# Reading an antibody interface on the molybdopterin synthase sulfur carrier subunit

The target is the bacterial molybdopterin synthase sulfur carrier subunit, a small protein that carries sulfur for building the molybdenum cofactor. The sequence used may be one domain of it.

Target sequence: MKIELLLFASLKEKVGKSQVVVETNEHCTVQSLLDALFIQHPATNPFAKSIVVSVNREFADRGQVIQANDEVAIFPPVSGG

The binder is an antibody Fv, a heavy variable domain (H:) paired with a light variable domain (L:). Residues are numbered sequentially along each chain, not by an antibody scheme.

Starting design: VH: EVKLLESGPGLVAPSESLSITCTISGFSLTRDAVSWIRQPPGKGLEWLGVIKASGITFFNSLFKSRLSITRDNSKSQVFLEMDSLQTDDTAMYYCAKELLPGVMDYWGQGTSVTVSS VL: EIVMTQSPKFMSTSIGDRVNITCKATQNVRVFVTWYQQKPGQSPQALIFLASIRLTGVPARFTGSGSGTDFTLTINNVKSEDLADYFCLQESPTERTFGSGTKLEIK

Predicted structure:
Amino acid sequence: MKIELLLFASLKEKVGKSQVVVETNEHCTVQSLLDALFIQHPATNPFAKSIVVSVNREFADRGQVIQANDEVAIFPPVSGG
Amino acid sequence: EVKLLESGPGLVAPSESLSITCTISGFSLTRDAVSWIRQPPGKGLEWLGVIKASGITFFNSLFKSRLSITRDNSKSQVFLEMDSLQTDDTAMYYCAKELLPGVMDYWGQGTSVTVSS
Amino acid sequence: EIVMTQSPKFMSTSIGDRVNITCKATQNVRVFVTWYQQKPGQSPQALIFLASIRLTGVPARFTGSGSGTDFTLTINNVKSEDLADYFCLQESPTERTFGSGTKLEIK
Repeated sequence: MKIELLLFASLKEKVGKSQVVVETNEHCTVQSLLDALFIQHPATNPFAKSIVVSVNREFADRGQVIQANDEVAIFPPVSGG
Repeated sequence: EVKLLESGPGLVAPSESLSITCTISGFSLTRDAVSWIRQPPGKGLEWLGVIKASGITFFNSLFKSRLSITRDNSKSQVFLEMDSLQTDDTAMYYCAKELLPGVMDYWGQGTSVTVSS
Repeated sequence: EIVMTQSPKFMSTSIGDRVNITCKATQNVRVFVTWYQQKPGQSPQALIFLASIRLTGVPARFTGSGSGTDFTLTINNVKSEDLADYFCLQESPTERTFGSGTKLEIK
């Protein structure tokens, strides 16, 4: 399935886009989505450990399951990069 | 343009109930959460509760027994009810839109409530 | 119950100074802290969320740092319009708690 991720702050600046598409398996967690993101969009790799994820305007843990129609956003909470 | 506007009674007698209406525009109650906050004169901010896009409510544990938050999505209105008011419930009452949990990006101007006999 | 303790309660500073306002949580709140500014006679406005991310339109001289229990709002090159009360807020799944507040005065 394809998931559209909204990018904010320094992630948006580093990638140069406000959103990206990530292809992933049908049984996708937040963590597996991020792993796919880092492979498919390598400019995001510097943020890998510090990314915060929201799903449908709620903060999400790395183990949370993603549905195909979920609104997913990612934030780099550490300013330093 | 996102706007929120509080409308309340102004003056309430002790032991009576408070009802405040928050009228919103520029966003949908089925998409964004709305929080209620109050500020006693010359004091800090106290979070009262939230109604989420799903309709689920959470309340500050200190006020939970006296609070109710409801909404009418078709009228773009959120309602705060508080029971058994005392003089220390005198405050400015605000509603605010949440961008994310705890991130209140748009606030109403507030409505002043005085509890006095 | 999570308590957010701010310090100082009051601060008097000069234009151009660097100011630090701290907020301590009684429990680990990770990065889920938002900073608010309230100018005299106005509603509060969010400045910084997730401890360090500025909201749109917030000047770069405002920065946030910290994680866990200790958080700092820094105002570099203080300007006269920064005269306000400042509040931190922690968020958890079911509750939000404001800090006690800091009043910033300009000499």

Every structure here was modelled, and every effect on binding came from a structure prediction model's scoring of the interface; nothing was measured.

## The site and the first reference

The site on the target combined a greasy surface with a few charges. Its strands supplied F8, V52, S54 and F75. Its loops supplied A9, R57, E58, F59, E71, P76, P77, V78 and G80.

In the starting model, the heavy chain handled most of the charge. H:R31, in CDR-H1, formed a salt bridge with target E71 but also sat near target R57, a like charge. Its neighbor H:D32 paired with target R57, and H:K52 in CDR-H2 paired with target E58. In CDR-H3, H:L100 lay against target R57, F59 and F75, while H:P101 touched target E58 and F59.

The light chain was mostly apolar. L:F32 met target V52 and F59; L:L50 met target V52, F59 and F75. L:F49 rested on target F75, L:V31 on target P77, and L:I53 on target A9, F75 and P76.

Each mutant below was compared with the reference, meaning the best design so far. An edit was carried forward only if its mutant was predicted to bind better.

## L:R30->E

L:R30->E against the target: predicted unfavorable. The reference stayed as it was. L:R30, in CDR-L1, had no lasting contact with the target, and the model found no dependable placement for the mutant. The edit reversed a charge, which may have mattered at longer range, but the contacts alone do not explain the result.

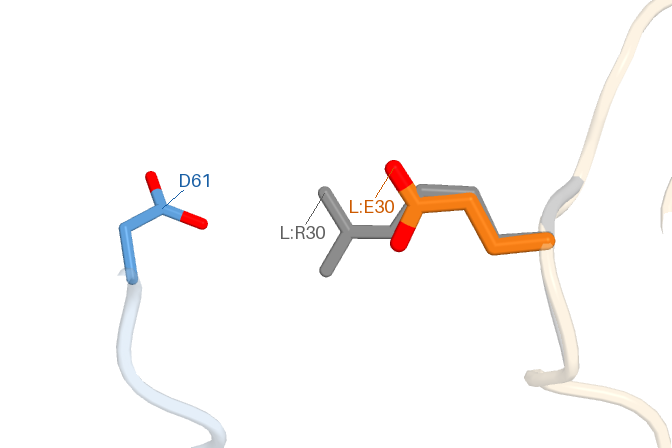
L:R30->E, laid onto the earlier design's pose, with the old side chain in gray, the new one in orange and target D61 in blue. Only one of the repeated predictions is pictured each time, with dashes for its possible hydrogen bonds; a bond that most other predictions lack is treated as absent in the text.

## H:A33->S

After H:A33->S, the binder was predicted to hold on to the target about as tightly as the reference did, so the edit was not kept. H:A33, in CDR-H1, made no steady contact, and S33 only grazed target E58. A small polar side chain had replaced a small apolar one, and so slight a contact probably had little to add.

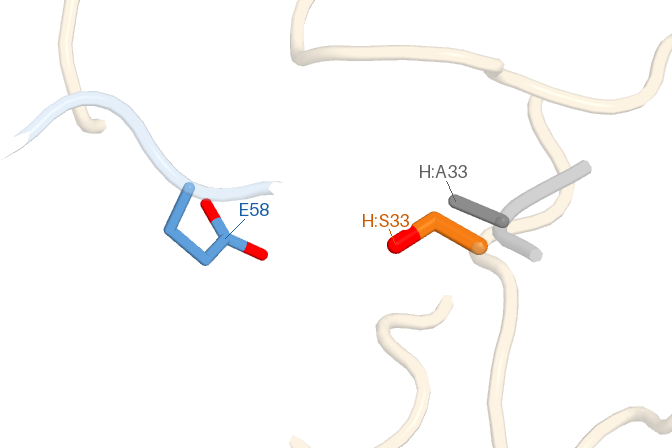
H:A33->S, with the old side chain in gray, the new one in orange and target E58 in blue.

## H:R31->G

With H:R31->G made, binding to the target was likely to be poorer, and the reference was retained. The old R31 had bridged to target E71 while lying uncomfortably near target R57. Glycine has no side chain to supply that charge, and the mutant's modelled pose was not reliable. Losing the partner for E71 probably outweighed any relief near R57.

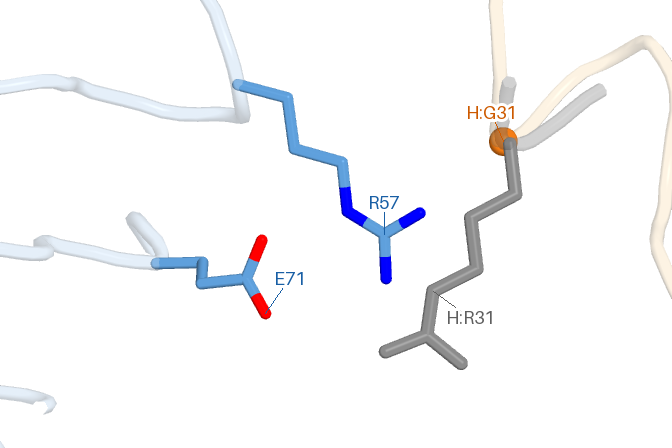
H:R31->G, with the old side chain in gray, the new one in orange and target R57 and E71 in blue.

## H:L100->M

Swapped into the reference, the H:L100->M change was predicted to impair binding to the target severely, and it was dropped. L100, in CDR-H3, had lain against target R57, F59 and F75. Methionine is also apolar, yet the model gave no trustworthy pose for the mutant. Loss of greasiness is therefore a poor explanation; the shape of the side chain may have mattered more.

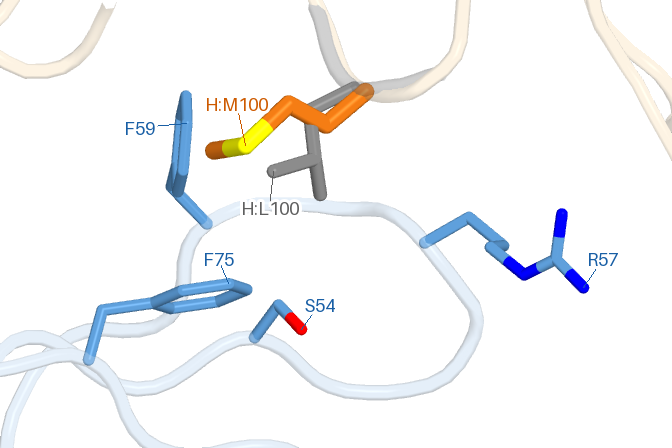
H:L100->M, laid onto the earlier design's pose, with the old side chain in gray, the new one in orange and target S54, R57, F59 and F75 in blue.

## H:L100->V

H:L100->V against the target: predicted strongly unfavorable. The reference still had L100. Valine kept the apolar character but was shorter than leucine, and again no pose could be relied on. Leucine's particular size and shape seemed to suit the surface formed by target R57, F59 and F75, though without a firm pose this remains an inference.

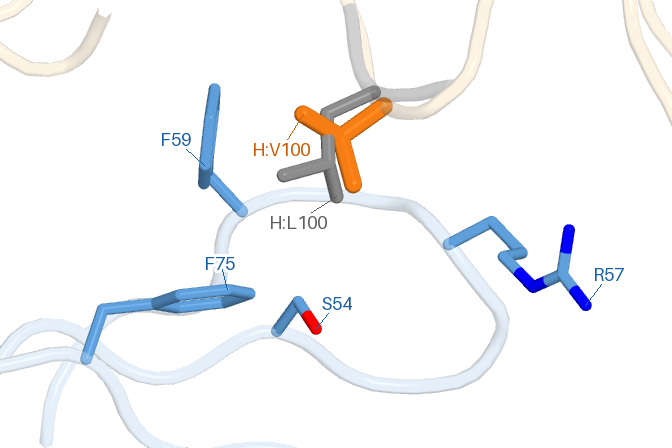
H:L100->V, laid onto the earlier design's pose, with the old side chain in gray, the new one in orange and target S54, R57, F59 and F75 in blue.

## L:E91->Y

After L:E91->Y, the binder was predicted to hold on to the target more tightly than the reference did, and the mutant became the new reference. E91, in CDR-L3, had made only a marginal contact with target F59. Y91 lay firmly against that same ring. An aromatic side chain probably suits an aromatic neighbor better than a charged one does. The gain came even though H:K52 lost its packing against target E58.

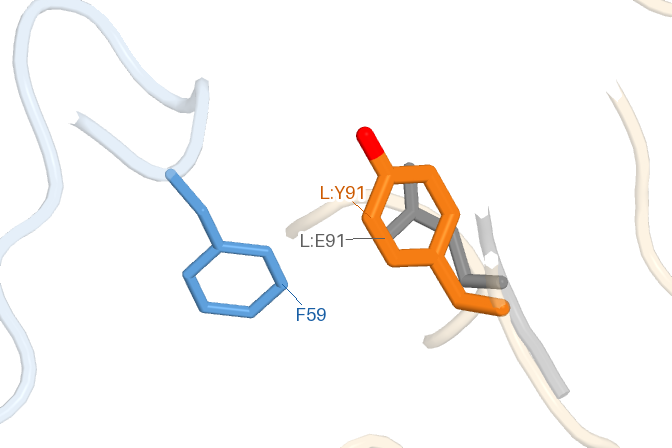
L:E91->Y, with the old side chain in gray, the new one in orange and target F59 in blue.

## L:L50->P

With L:L50->P made, binding to the target was likely to be much poorer, so the reference, now carrying L:Y91, was unchanged. L50, in CDR-L2, had covered target V52, F59 and F75. The mutant had no dependable pose. Proline is smaller than leucine and constrains the backbone, so it probably could not replace that broad apolar contact.

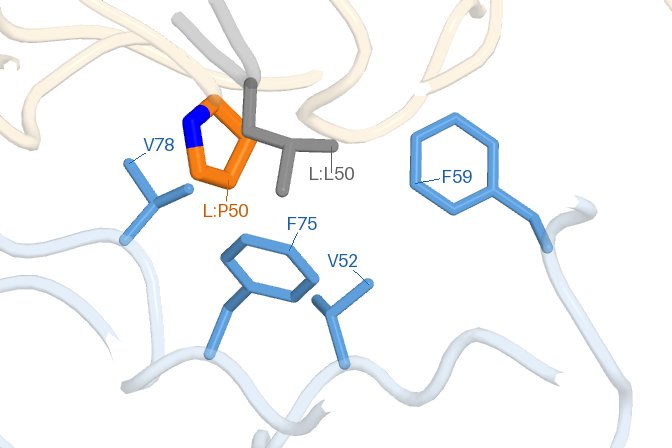
L:L50->P, with the old side chain in gray, the new one in orange and target V52, F59, F75 and V78 in blue.

## H:D32->N

Swapped into the reference, the H:D32->N change was predicted to boost binding to the target, and it was carried forward. The surprise is in the contacts: D32 had a salt bridge with target R57, and N32 replaced it with a hydrogen bond. The mutant also no longer held H:K97 close to R57, removing a clash of like charges. That may have helped, but the contacts do not settle why the exchange paid off.

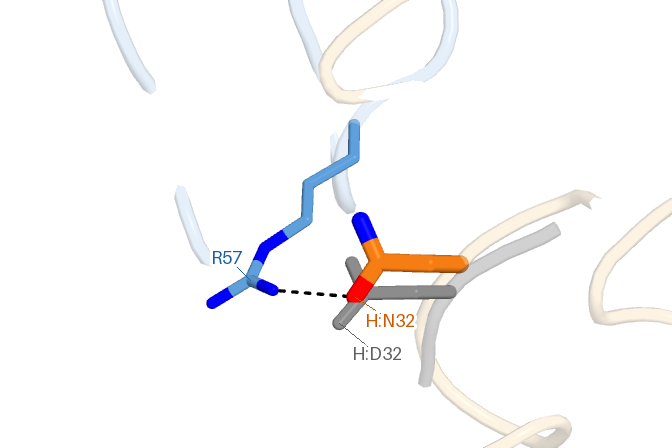
H:D32->N, with the old side chain in gray, the new one in orange and target R57 in blue.

## H:L99->W

H:L99->W against the target: predicted favorable. The mutant became the reference, joining L:Y91 and H:N32. L99, in CDR-H3, had only skimmed target R57. W99 instead lay against target F8 and F75. Its large aromatic surface probably suited those two rings, turning a marginal position into a real apolar contact.

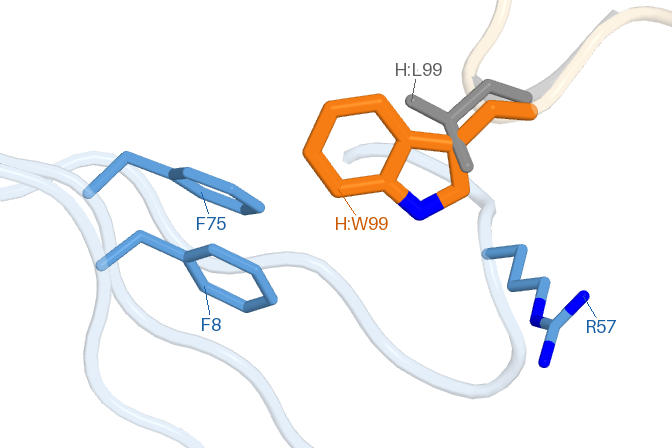
H:L99->W, with the old side chain in gray, the new one in orange and target F8, R57 and F75 in blue.

## L:F32->R

After L:F32->R, the binder was predicted to hold on to the target far more loosely than the reference did, and the edit was discarded. F32, in CDR-L1, had been resting on target F59. R32 found no lasting contact at all. A charged side chain was probably a poor substitute for an aromatic one beside F59.

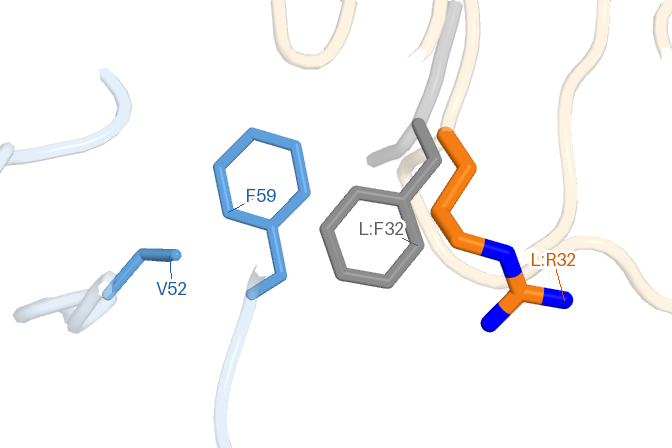
L:F32->R, with the old side chain in gray, the new one in orange and target V52 and F59 in blue.

## H:P101->F

With H:P101->F made, binding to the target was likely to be much poorer, and P101 stayed in the reference. This mutant teaches caution about counting contacts. F101 touched target V52, S54, E58, F59 and F75, and its backbone hydrogen-bonded to the backbone of R57. Yet the whole pose shifted: H:W99 lost target F75, H:L100 lost target F59, and L:L50 lost target V52. H:E98 also came near target E58, a like charge. The bulkier ring probably gained its contacts at its neighbors' expense.

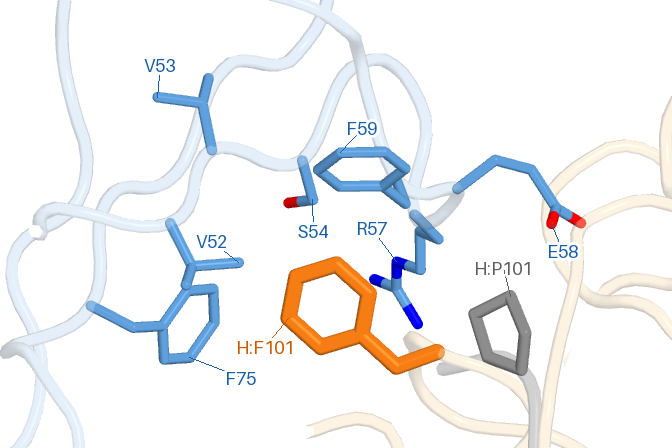
H:P101->F, with the old side chain in gray, the new one in orange and target V52, V53, S54, R57, E58, F59 and F75 in blue.

## L:F32->S

Swapped into the reference, the L:F32->S change was predicted to impair binding to the target severely, so F32 was kept. S32 made no steady contact, whereas F32 had covered target F59. Serine is small and polar, and probably left that apolar contact unfilled.

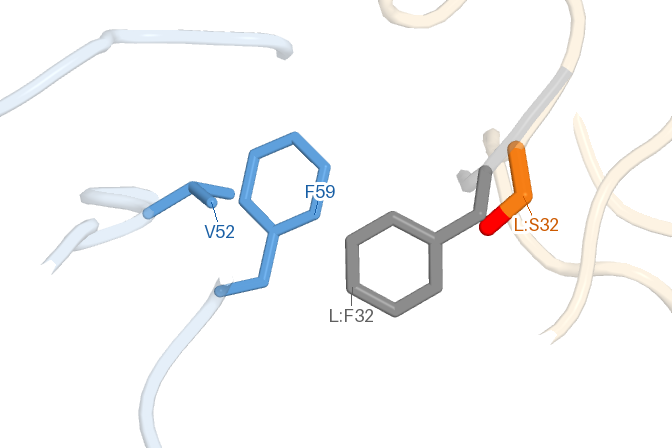
L:F32->S, with the old side chain in gray, the new one in orange and target V52 and F59 in blue.

## H:N32->E

H:N32->E against the target: no predicted effect to speak of. The reference kept N32. E32 exchanged the hydrogen bond to target R57 for a salt bridge, while H:K52 packed against target E58 and H:W99 against target R57. These extra contacts brought no clear gain, and the model does not show why.

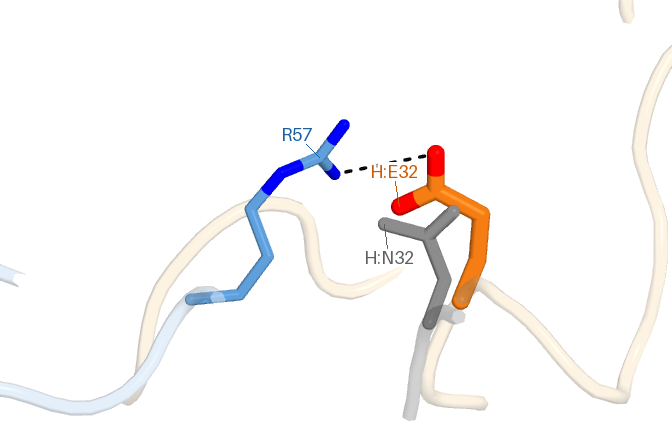
H:N32->E, with the old side chain in gray, the new one in orange and target R57 in blue.

## L:R30->K

After L:R30->K, the binder was predicted to hold on to the target about as tightly as the reference did, and R30 remained. Neither side chain had a steady contact. Both carry a positive charge, which fits the similar result and, set beside the poorer R30->E mutant, suggests that charge may matter here more than exact shape.

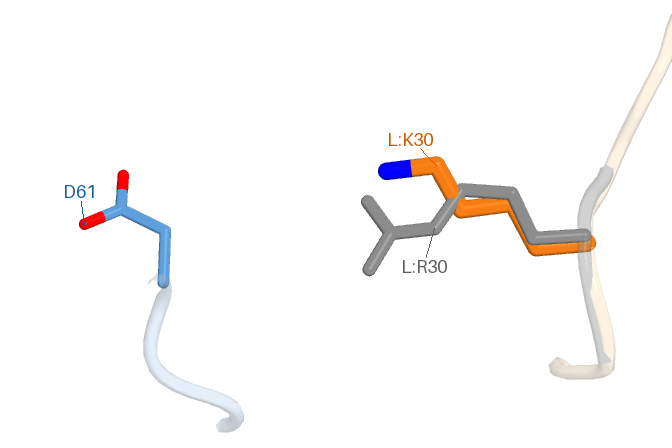
L:R30->K, with the old side chain in gray, the new one in orange and target D61 in blue.

## H:N32->Q

With H:N32->Q made, binding to the target was likely to be comparable, so N32 stayed. Q32 packed against target R57 where N32 had hydrogen-bonded to it. Glutamine is the longer of two similar polar, uncharged side chains, and the position seemed to tolerate that extra length.

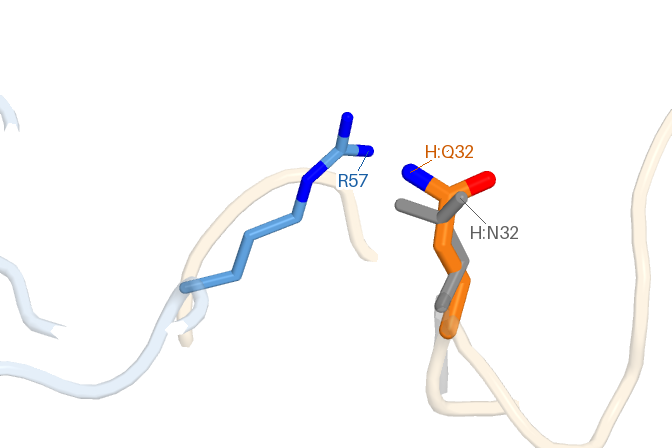
H:N32->Q, with the old side chain in gray, the new one in orange and target R57 in blue.

## L:F32->V

Swapped into the reference, the L:F32->V change was predicted to impair binding to the target, and it was not adopted. V32 still touched target F59, unlike R32 and S32, and its predicted loss was smaller than theirs. Valine is apolar but smaller than phenylalanine and not aromatic, so it probably covered F59 less well.

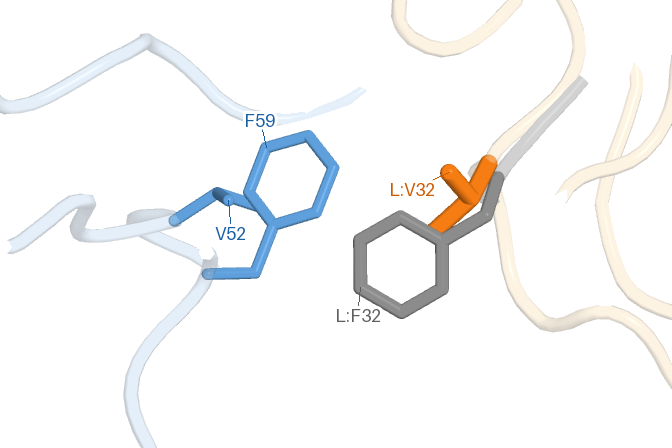
L:F32->V, with the old side chain in gray, the new one in orange and target V52 and F59 in blue.

## H:P101->Y

H:P101->Y against the target: predicted strongly unfavorable. The reference kept P101, which touched target E58 and F59. The model offered no reliable pose for Y101. As with F101, a large aromatic ring had replaced a compact proline, and bulk at this position is the likeliest shared problem.

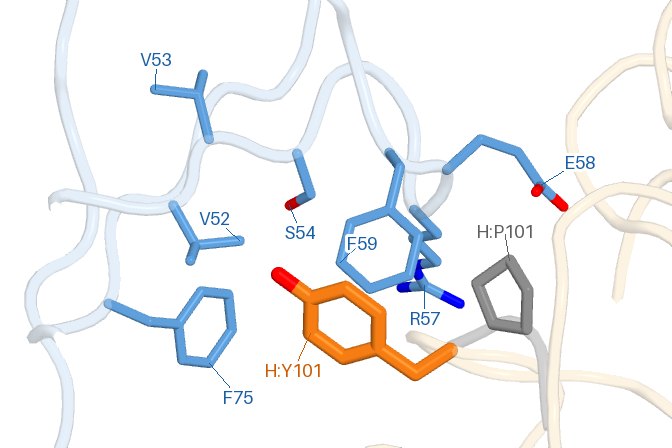
H:P101->Y, with the old side chain in gray, the new one in orange and target V52, V53, S54, R57, E58, F59 and F75 in blue.

## The best design

The overall best was the reference carrying L:E91->Y, H:D32->N and H:L99->W. It was predicted to bind far better than the starting design, with a confidently modelled interface.

Final design: VH: EVKLLESGPGLVAPSESLSITCTISGFSLTRNAVSWIRQPPGKGLEWLGVIKASGITFFNSLFKSRLSITRDNSKSQVFLEMDSLQTDDTAMYYCAKEWLPGVMDYWGQGTSVTVSS VL: EIVMTQSPKFMSTSIGDRVNITCKATQNVRVFVTWYQQKPGQSPQALIFLASIRLTGVPARFTGSGSGTDFTLTINNVKSEDLADYFCLQYSPTERTFGSGTKLEIK

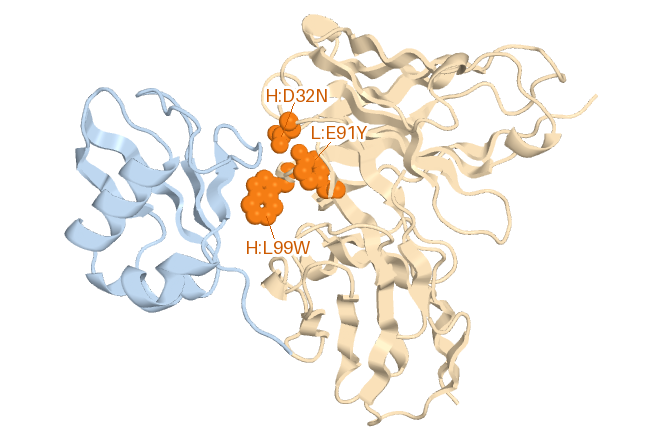
The whole final complex, with the target in pale blue, the binder in pale orange and the side chains that differ from the start as orange spheres.

## What this target wants from a binder

The predictions favor an apolar, largely aromatic center built around target F59 and F75. H:L100 and L:L50 both reached these rings. Leucine is the safest choice at H:100, since even methionine and valine were predicted to be far worse, and proline should be avoided at L:50. At L:32 the predictions favor phenylalanine: valine lost some binding, while serine and arginine lost much more. Tyrosine at L:91 and tryptophan at H:99 added aromatic contacts, the latter reaching target F8 as well. H:P101 is best left compact, because both phenylalanine and tyrosine were strongly unfavorable there.

Charge belongs at the edges. H:R31 is worth keeping for target E71, although only glycine was tried in its place. H:32 faces target R57 and accepted asparagine, glutamine or glutamate about equally; asparagine was predicted better than aspartate, for reasons the contacts leave open. At L:30 a positive charge is the safer choice.

H:K52, with its salt bridge to target E58, and the light chain contacts from V31, F49, S52 and I53 were never edited. They look useful in the model, but their importance remains untested. The broader lesson is to judge a new contact by what happens to its neighbors, as H:P101->F showed.